# Recognition of a Flavobacterium Plasmid Stabilization Protein by a Nanobody

The target was a plasmid stabilization system protein from an unclassified Flavobacterium, and the chain shown may be one domain of it. The binder was a nanobody (VHH) of 113 residues.

Target sequence: MVPKEIVWSTLSEIQFKTILEFYYYRNGNANYSMKFLSEVEDLLETLSKTPFIGRLTSNKFTRVIPVKKYLIFYEIRENTIEIVAFWDNRQDSEKRKVR

Starting nanobody sequence: DVQLQASGGGSVQAGGSLRLSCVASQNFDRFGFPGWYRQVPGSQRERVALIVDKILFYAGSVEGRFTISRDNAKNSIYLQMNNLKPEDSAVYYCRAQRGRTYWGQGTQVTVSS

Folding the sequences together gives this model.
């Protein structure tokens, strides 16, 4: 099987940037942010090869997979995996469109 | 599709300097996570420097010696490499992301003792 290409939505890119910036300012250095970025990249590489490993959400087409305390929401397409949201797992569930 | 073109590599003695350039076919301020990566044959590509919004991130091995910068008017990012060491020898790739990830073709940096 050819791995599917990862494509980020504008929202999910902003959410991920915000997380990286949060750790940078909290820690006063880039060490954790860069480590977390690498962990996300590794997970997305696995996802590109095994797209169905995430839990199917209530809307029956968006899937979710955890990374540390965050949730990655994604949708599988013919040749791509679209990253649609990137949430802190501790956020109020009413703010998420899917569960 | 977006094309990234990296240049500025070459051979230099330890302690020397080089400046890498990466020109995009589209404006870099429309791309997330512009950065420089490097790869030695047989190893994984490693991150050297990254821009996240206004924040500059560097690998620990290059911090204080390398500077990433962006010039939106020229659709370019740069990597100023000072006090080069033999372990900095690699093919350097620029990268940008907007939905998809785009890579430049690479430019060879060789640092001799």
């Amino acid at each position: 099987m050819v791995p599917k290409e990862i494509v980020w939505s504008t929202l999910s890119e902003i959410q991920f940037k915000t997380i990286l910036e949060f750790y940078y300012y909290r820690n006063g250095n880039a060490n954790y942010s860069m480590k977390f970025l690498s962990e996300v990249e590794d997970l997305l590489e696995t996802l590109s090869k095994t797209p169905f490993i995430g839990r199917l959400t209530s809307n029956k087409f968006t899937r979710v997979i955890p990374v540390k305390k965050y949730l990655i929401f994604y949708e599988i397409r013919e040749n791509t995996i679209e990253i649609v949201a990137f949430w802190d797992n501790r956020q109020d569930s009413e703010k998420r469109k899917v569960r | 599709d977006v094309q990234l073109q990296a240049s500025g590599g070459g051979s230099v003695q330890a302690g020397g300097s080089l400046r890498l350039s990466c020109v995009a076919s589209q404006n870099f301020d429309r791309f997330g996570f512009p950065g420089w990566y490097r790869q030695v044959p047989g190893s994984q590509r490693e991150r050297v420097a990254l821009i996240v919004d206004k924040i500059l991130f560097y690998a620990g091995s290059v911090e204080g010696r390398f500077t990433i910068s962006r010039d939106n008017a020229k659709n370019s990012i740069y990597l100023q490499m000072n006090n080069l060491k033999p372990e900095d020898s690699a093919v350097y790739y620029c990268r940008a992301q907007r939905g998809r990830t785009y890579w430049g073709q690479g430019t060879q940096v060789t640092v001799s003792s």

Both chains are numbered sequentially as shown, not by an antibody scheme. Structures and binding effects alike are computational inferences here, not observations.

The site combined a helical surface with a strand edge. On the helices, the target offered greasy and aromatic residues (F16, L20, Y24, M34, L37) among charged ones (E13, K17, E21, E41, D42). The strand contributed E5, V7 and W8. In the starting model, binder F33 (CDR1) lay against target F16, K17 and L20, while binder V52, I55 and F57 (CDR2) covered the neighbouring helical surface. Binder D53 sat near target E21, a like charge. Framework R47 formed a salt bridge with target E41. In CDR3, Q97 hydrogen-bonded to target E13, the backbone of G99 paired with that of target W8, and R100 formed a salt bridge with target E5.

Each variant was compared with the reference, the best design up to that point.

## 1. F33E/F57Y/R98Y

Logged: F33E/F57Y/R98Y. Predicted affinity for the target: worsened. The reference stayed as it was. F33 had packed on target F16, K17 and L20; E33 made only faint contact there. Y57 kept A30 and M34 but lost Y24 and S33, and residue 98 stayed marginal beside E13 throughout. A charged side chain probably suits the greasy part of this patch poorly, though the three swaps were not separated.

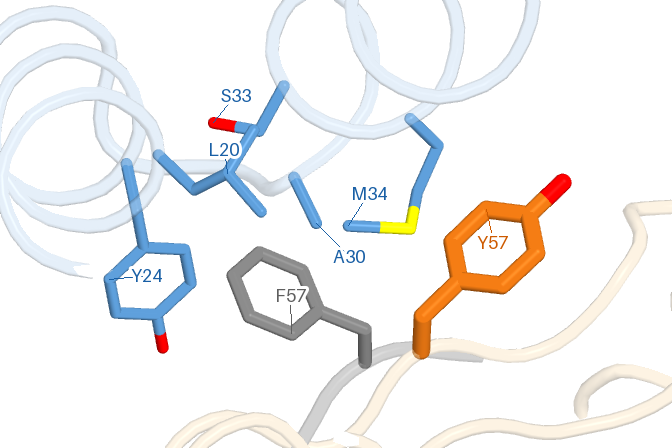
Close-up of F57Y, with the old side chain gray, the new one orange and target residues L20, Y24, A30, S33 and M34 blue. These views use one predicted model apiece and draw its polar contacts as dashes; the text goes by what most predictions agree on, which may be fewer bonds.

## 2. D53K/R95Y/G99A

If D53K/R95Y/G99A were made, binding of this nanobody to the target would probably be severely compromised. The reference was kept. Before the swaps, D53 sat near target E21, R95 grazed E41, and the backbone of G99 hydrogen-bonded to W8 and E13. The variant gave no dependable placement on the target, so its new contacts could not be read. Nor could the loss be assigned to one swap, even though K53 would have removed the like charge near E21.

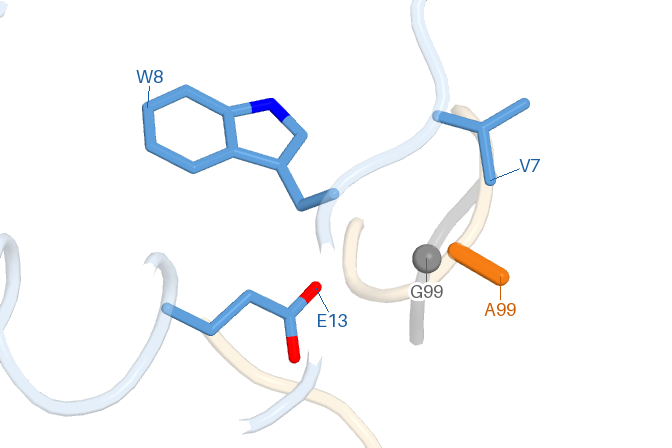
Close-up of G99A, the variant laid onto the earlier design's pose, with target residues V7, W8 and E13.

## 3. F33Y

The F33Y change seemed to hurt: predicted binding was worse, and F33 remained in the reference. This single swap isolated the CDR1 position. The tyrosine side chain gained a hydrogen bond to the backbone of target E13 and still packed on F16 and K17, but contact with L20 was lost. The added polar group probably did not repay the lost greasy contact.

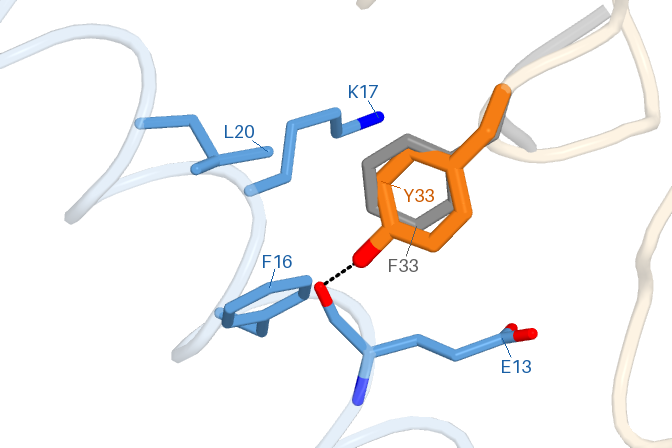
Close-up of F33Y, with target residues E13, F16, K17 and L20.

## 4. F57Y/G99R

It was F57Y/G99R whose consequences for binding were examined here: predicted binding worsened, and the reference did not change. Y57 gained a hydrogen bond to the backbone of target L20 and held A30, S33 and M34, but lost Y24. R99 kept the backbone pairing with W8, added a side-chain hydrogen bond to the W8 backbone, packed on V7 and formed a salt bridge with E82. The backbone hydrogen bond from residue 99 to E13 disappeared. New polar contacts evidently did not guarantee a better prediction, but the two swaps could not be told apart.

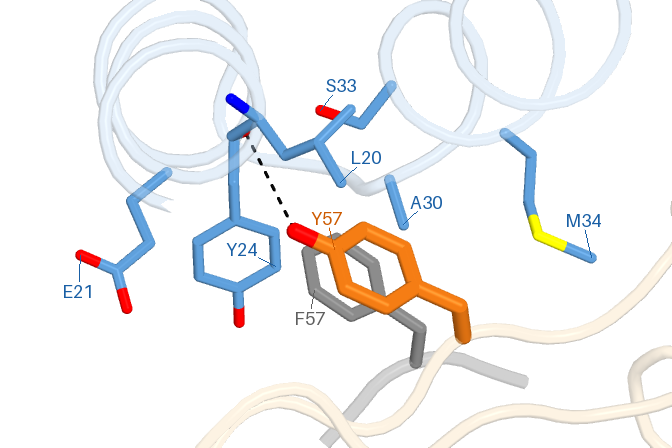
Close-up of F57Y, with target residues L20, E21, Y24, A30, S33 and M34.

## 5. V52H

Logged: V52H. Predicted affinity for the target: much worsened. V52 stayed in the reference. Histidine still packed on target K17 and E21, and even gained a hydrogen bond to E21. The losses lay beside it: F33 no longer packed on F16, nor F57 on Y24. The larger, more polar side chain may have disturbed its greasy neighbours.

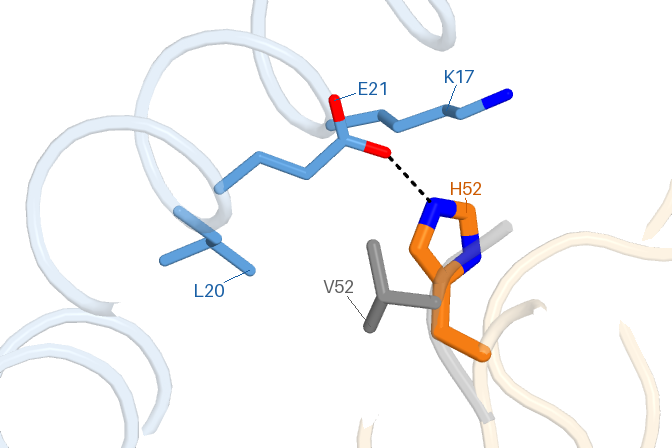
Close-up of V52H, with target residues K17, L20 and E21.

## 6. G32E/F33W/F57N

If G32E/F33W/F57N were made, binding would probably be severely compromised. None of the swaps was carried forward. G32 had made no steady contact with the target, whereas F33 and F57 were both central greasy contacts. The model found no trustworthy arrangement for the variant, so the contacts could not show whether E32, W33, N57 or their combination was responsible.

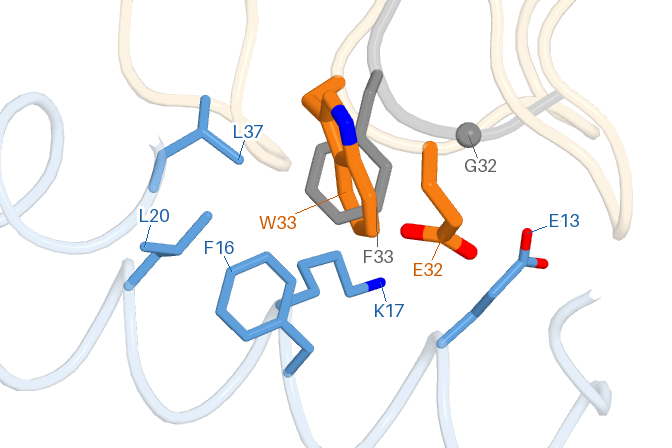
Close-up of F33W and G32E, with target residues E13, F16, K17, L20 and L37.

## 7. G32S

The G32S change seemed to help: predicted binding improved, and S32 entered the reference. Glycine had offered the target no steady contact. Serine hydrogen-bonded to target E13 and K17 and packed on K17, while binder Q97 gained packing on W8. A small polar side chain probably suited this charged pair.

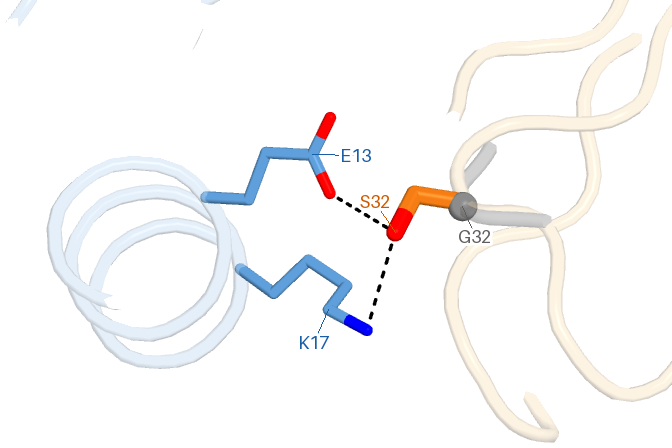
Close-up of G32S, with target residues E13 and K17.

## 8. V52I/G99T

It was V52I/G99T whose consequences were examined next: predicted binding became far worse, and the reference was retained. I52 kept its packing on target L20 but lost K17. T99 preserved both backbone interactions, with W8 and E13. Nearby, S32 lost its hydrogen bonds to E13 and K17 and its packing on K17. The extra bulk may have disturbed the neighbouring loop, but the variant did not show which swap mattered.

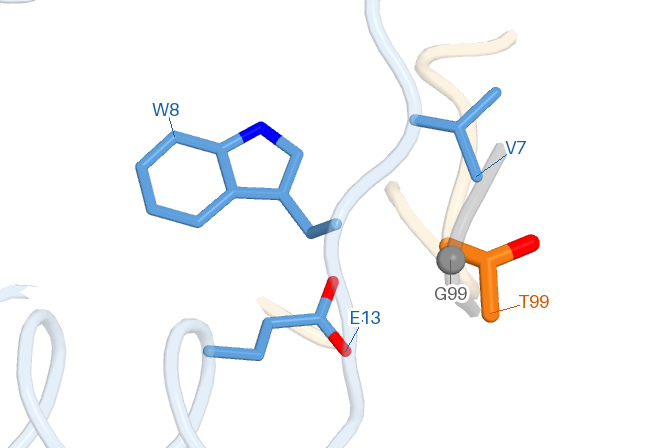
Close-up of G99T, with target residues V7, W8 and E13.

## 9. Y58I/Q97E

Logged: Y58I/Q97E. Predicted affinity for the target: much worsened. Both original residues were kept. Y58 had made no steady contact, and I58 only grazed target M34. Q97 had packed on W8 and E13 and hydrogen-bonded to E13; E97 hydrogen-bonded to W8 instead and placed a like charge near E13. Binder R95 gained a salt bridge with E41, without rescuing the prediction. Repulsion at E13 is a plausible cause, though Y58I was not tested apart.

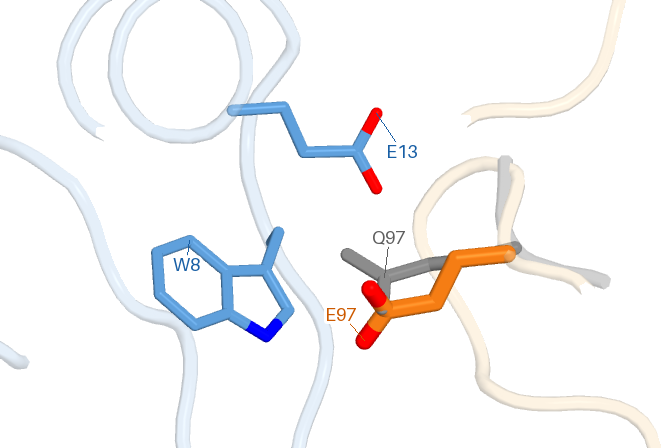
Close-up of Q97E, with target residues W8 and E13.

## 10. L50F

If L50F were made, binding would probably be compromised. L50 stayed in the reference. Leucine had only brushed target L37, while phenylalanine packed on both M34 and L37. The one recorded loss was the packing of S32 on K17. The contacts did not clearly explain why greater local coverage came with a worse prediction.

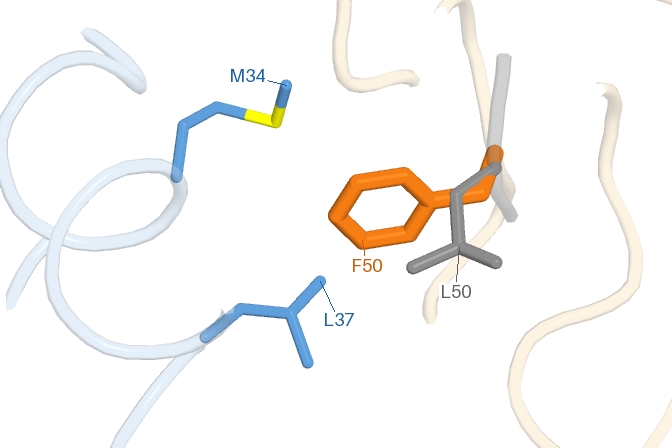
Close-up of L50F, with target residues M34 and L37.

## 11. D53S/F57M/R98K

The D53S/F57M/R98K change seemed to help: predicted binding improved, and all three swaps joined the reference. S53 replaced a like charge near target E21 with a hydrogen bond to it. M57 kept A30, S33 and M34 and added Y24, while K98 stayed marginal near E13. Some contacts with K17, from S32 and V52, were lost. Relief of the repulsion at E21 may have contributed, but no single swap could be credited.

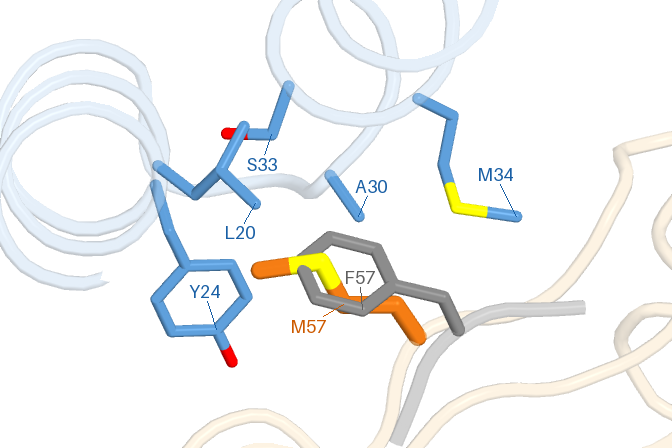
Close-up of F57M, with target residues L20, Y24, A30, S33 and M34.

## 12. R30N/P34L

It was R30N/P34L whose consequences were examined here: predicted binding improved, and both swaps were carried forward. Neither position touched the target steadily before or after. Elsewhere, F33 gained packing on target E13, and R47 gained a salt bridge with D42 while losing its contacts with M34. S32 lost its hydrogen bond to E13. Any benefit was probably indirect, and the contacts did not establish its source.

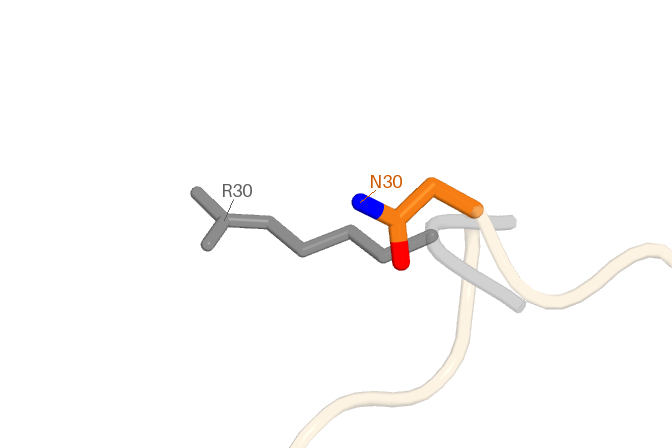
Close-up of R30N, with no target residue close enough to be drawn.

## 13. S32N

Logged: S32N. Predicted affinity for the target: maintained. S32 stayed in the reference. Serine by now only grazed target K17, whereas asparagine packed on and hydrogen-bonded to both E13 and K17. V52 also regained K17, but R100 lost its packing on E5. Both small polar side chains appeared acceptable here, and the richer contacts brought no clear predicted gain.

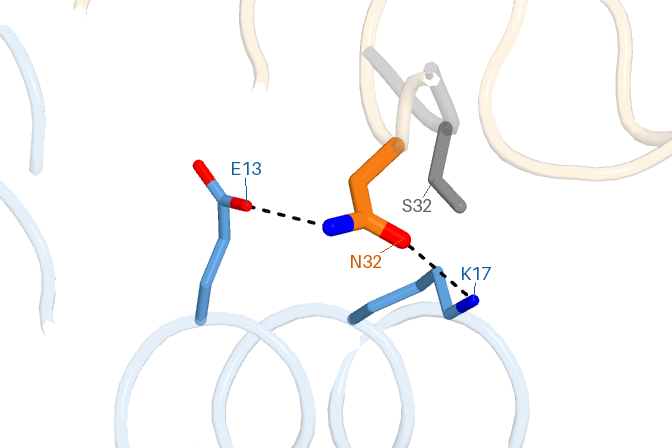
Close-up of S32N, with target residues E13 and K17.

## 14. S53D

If S53D were made, binding would probably be left about the same. S53 was retained. The serine's hydrogen bond to target E21 gave way to a salt bridge with K17, alongside a like charge near E21. Attraction to one and repulsion from the other may have roughly cancelled. The result also cautioned against crediting the earlier D53S swap with the gain of its group.

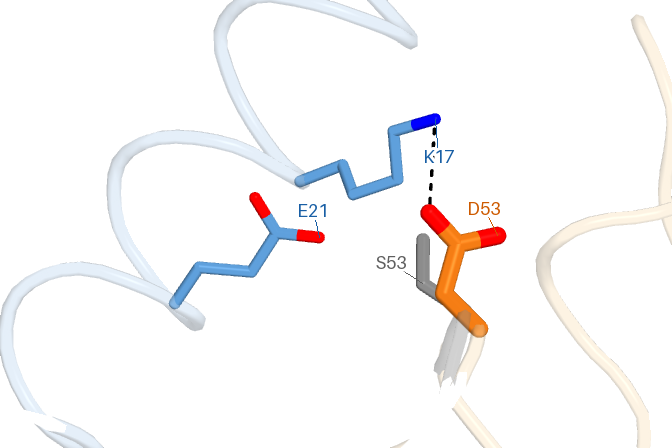
Close-up of S53D, with target residues K17 and E21.

## 15. L50R

The L50R change seemed to do nothing to predicted binding, and L50 stayed. Leucine had packed on target M34 and L37. Arginine kept L37, hydrogen-bonded to S38 and formed a salt bridge with E41. Around it, F33 lost L20 and M57 exchanged A30 for L37. The opposite charge near E41 probably offset the lost greasy contact.

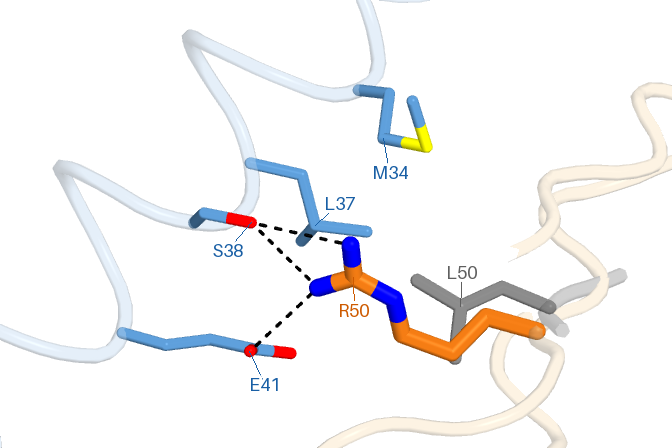
Close-up of L50R, with target residues M34, L37, S38 and E41.

## 16. L50Q/Y58R

It was L50Q/Y58R whose consequences were examined here: predicted binding worsened, and neither swap was kept. Q50 still packed on target M34 and L37, and R58 only grazed A30 and M34. S32 gained contacts with E13, but R47 lost its salt bridge with D42. Loss of that charge pairing may have contributed; the swaps were not separated.

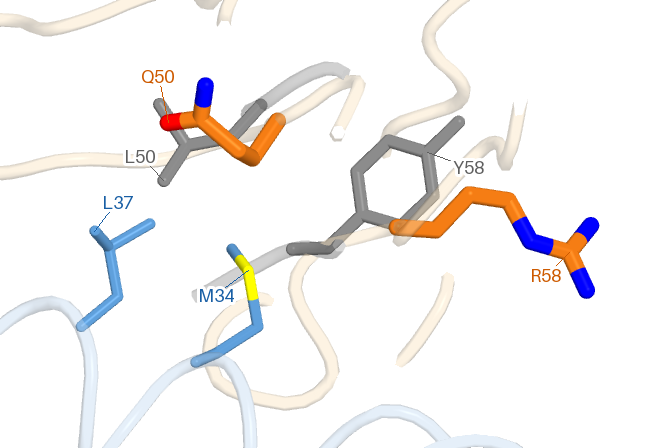
Close-up of L50Q and Y58R, with target residues M34 and L37.

## 17. S53R/I55V

Logged: S53R/I55V. Predicted affinity for the target: worsened. The reference stood. R53 reached many groups, including a salt bridge with target E21 and hydrogen bonds to T18 and the I14 backbone, but it also lay near the like charge of K17. V55 kept Y24 and gained Y25 but lost E21. R47 again lost D42. Repulsion from K17 may have offset some of the gains, though the smaller V55 could also have contributed.

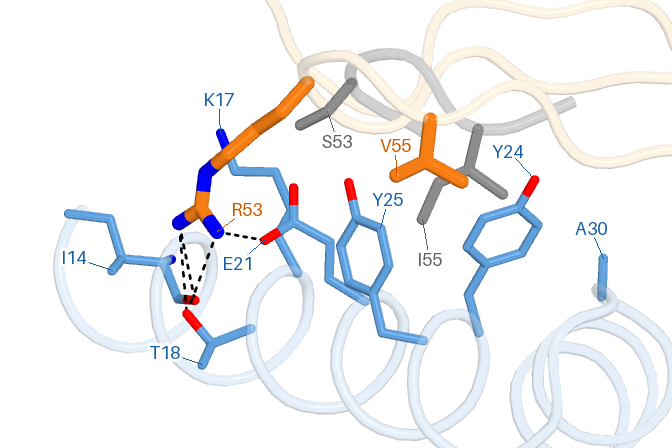
Close-up of S53R and I55V, with target residues I14, K17, T18, E21, Y24, Y25 and A30.

## The best design

The best design was the reference established by R30N/P34L, which also carried G32S and D53S/F57M/R98K. It was predicted to bind far better than the starting nanobody, and its modelled interface was confident.

Best nanobody sequence: DVQLQASGGGSVQAGGSLRLSCVASQNFDNFSFLGWYRQVPGSQRERVALIVSKILMYAGSVEGRFTISRDNAKNSIYLQMNNLKPEDSAVYYCRAQKGRTYWGQGTQVTVSS

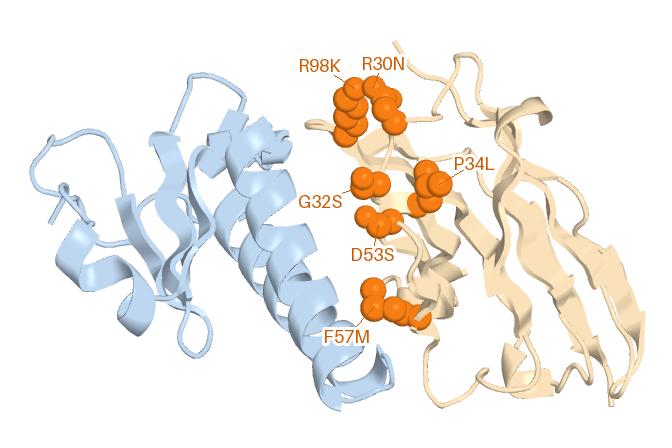
The whole complex, target pale blue and binder pale orange, with side chains that differ from the start as orange spheres.

## What this target wants from a binder

The predictions favor a greasy CDR1 and CDR2 surface framed by well-placed polar and charged groups. At position 33, phenylalanine is the best supported choice: tyrosine alone was worse, and the groups containing glutamate or tryptophan also lost. Position 57 appears to want a greasy side chain. Methionine belonged to an improving group, while tyrosine and asparagine appeared only in losing ones.

Position 52 favors valine. Histidine alone was far worse, and isoleucine failed alongside G99T. Isoleucine at 55 is worth keeping, although valine was tried only with S53R. At 50, leucine and arginine were predicted to be equivalent, while phenylalanine was worse and glutamine lost in company.

Small polar residues suit position 32, where serine improved on glycine and asparagine matched serine. Position 53 accepts serine or aspartate, while lysine and arginine appeared only in losing groups. R47 and R100 offer positive charge to the target's acidic residues, E41 and D42 for the first and E5 for the second, but neither was varied. Glutamine at 97 and glycine at 99 are the cautious choices, since every group that replaced them lost.

What to avoid is a like charge near target E13, buried polarity in place of greasy contact, and the assumption that more contacts mean tighter binding. Several variants gained contacts without any predicted benefit, and R30N/P34L improved the prediction without touching the target at all.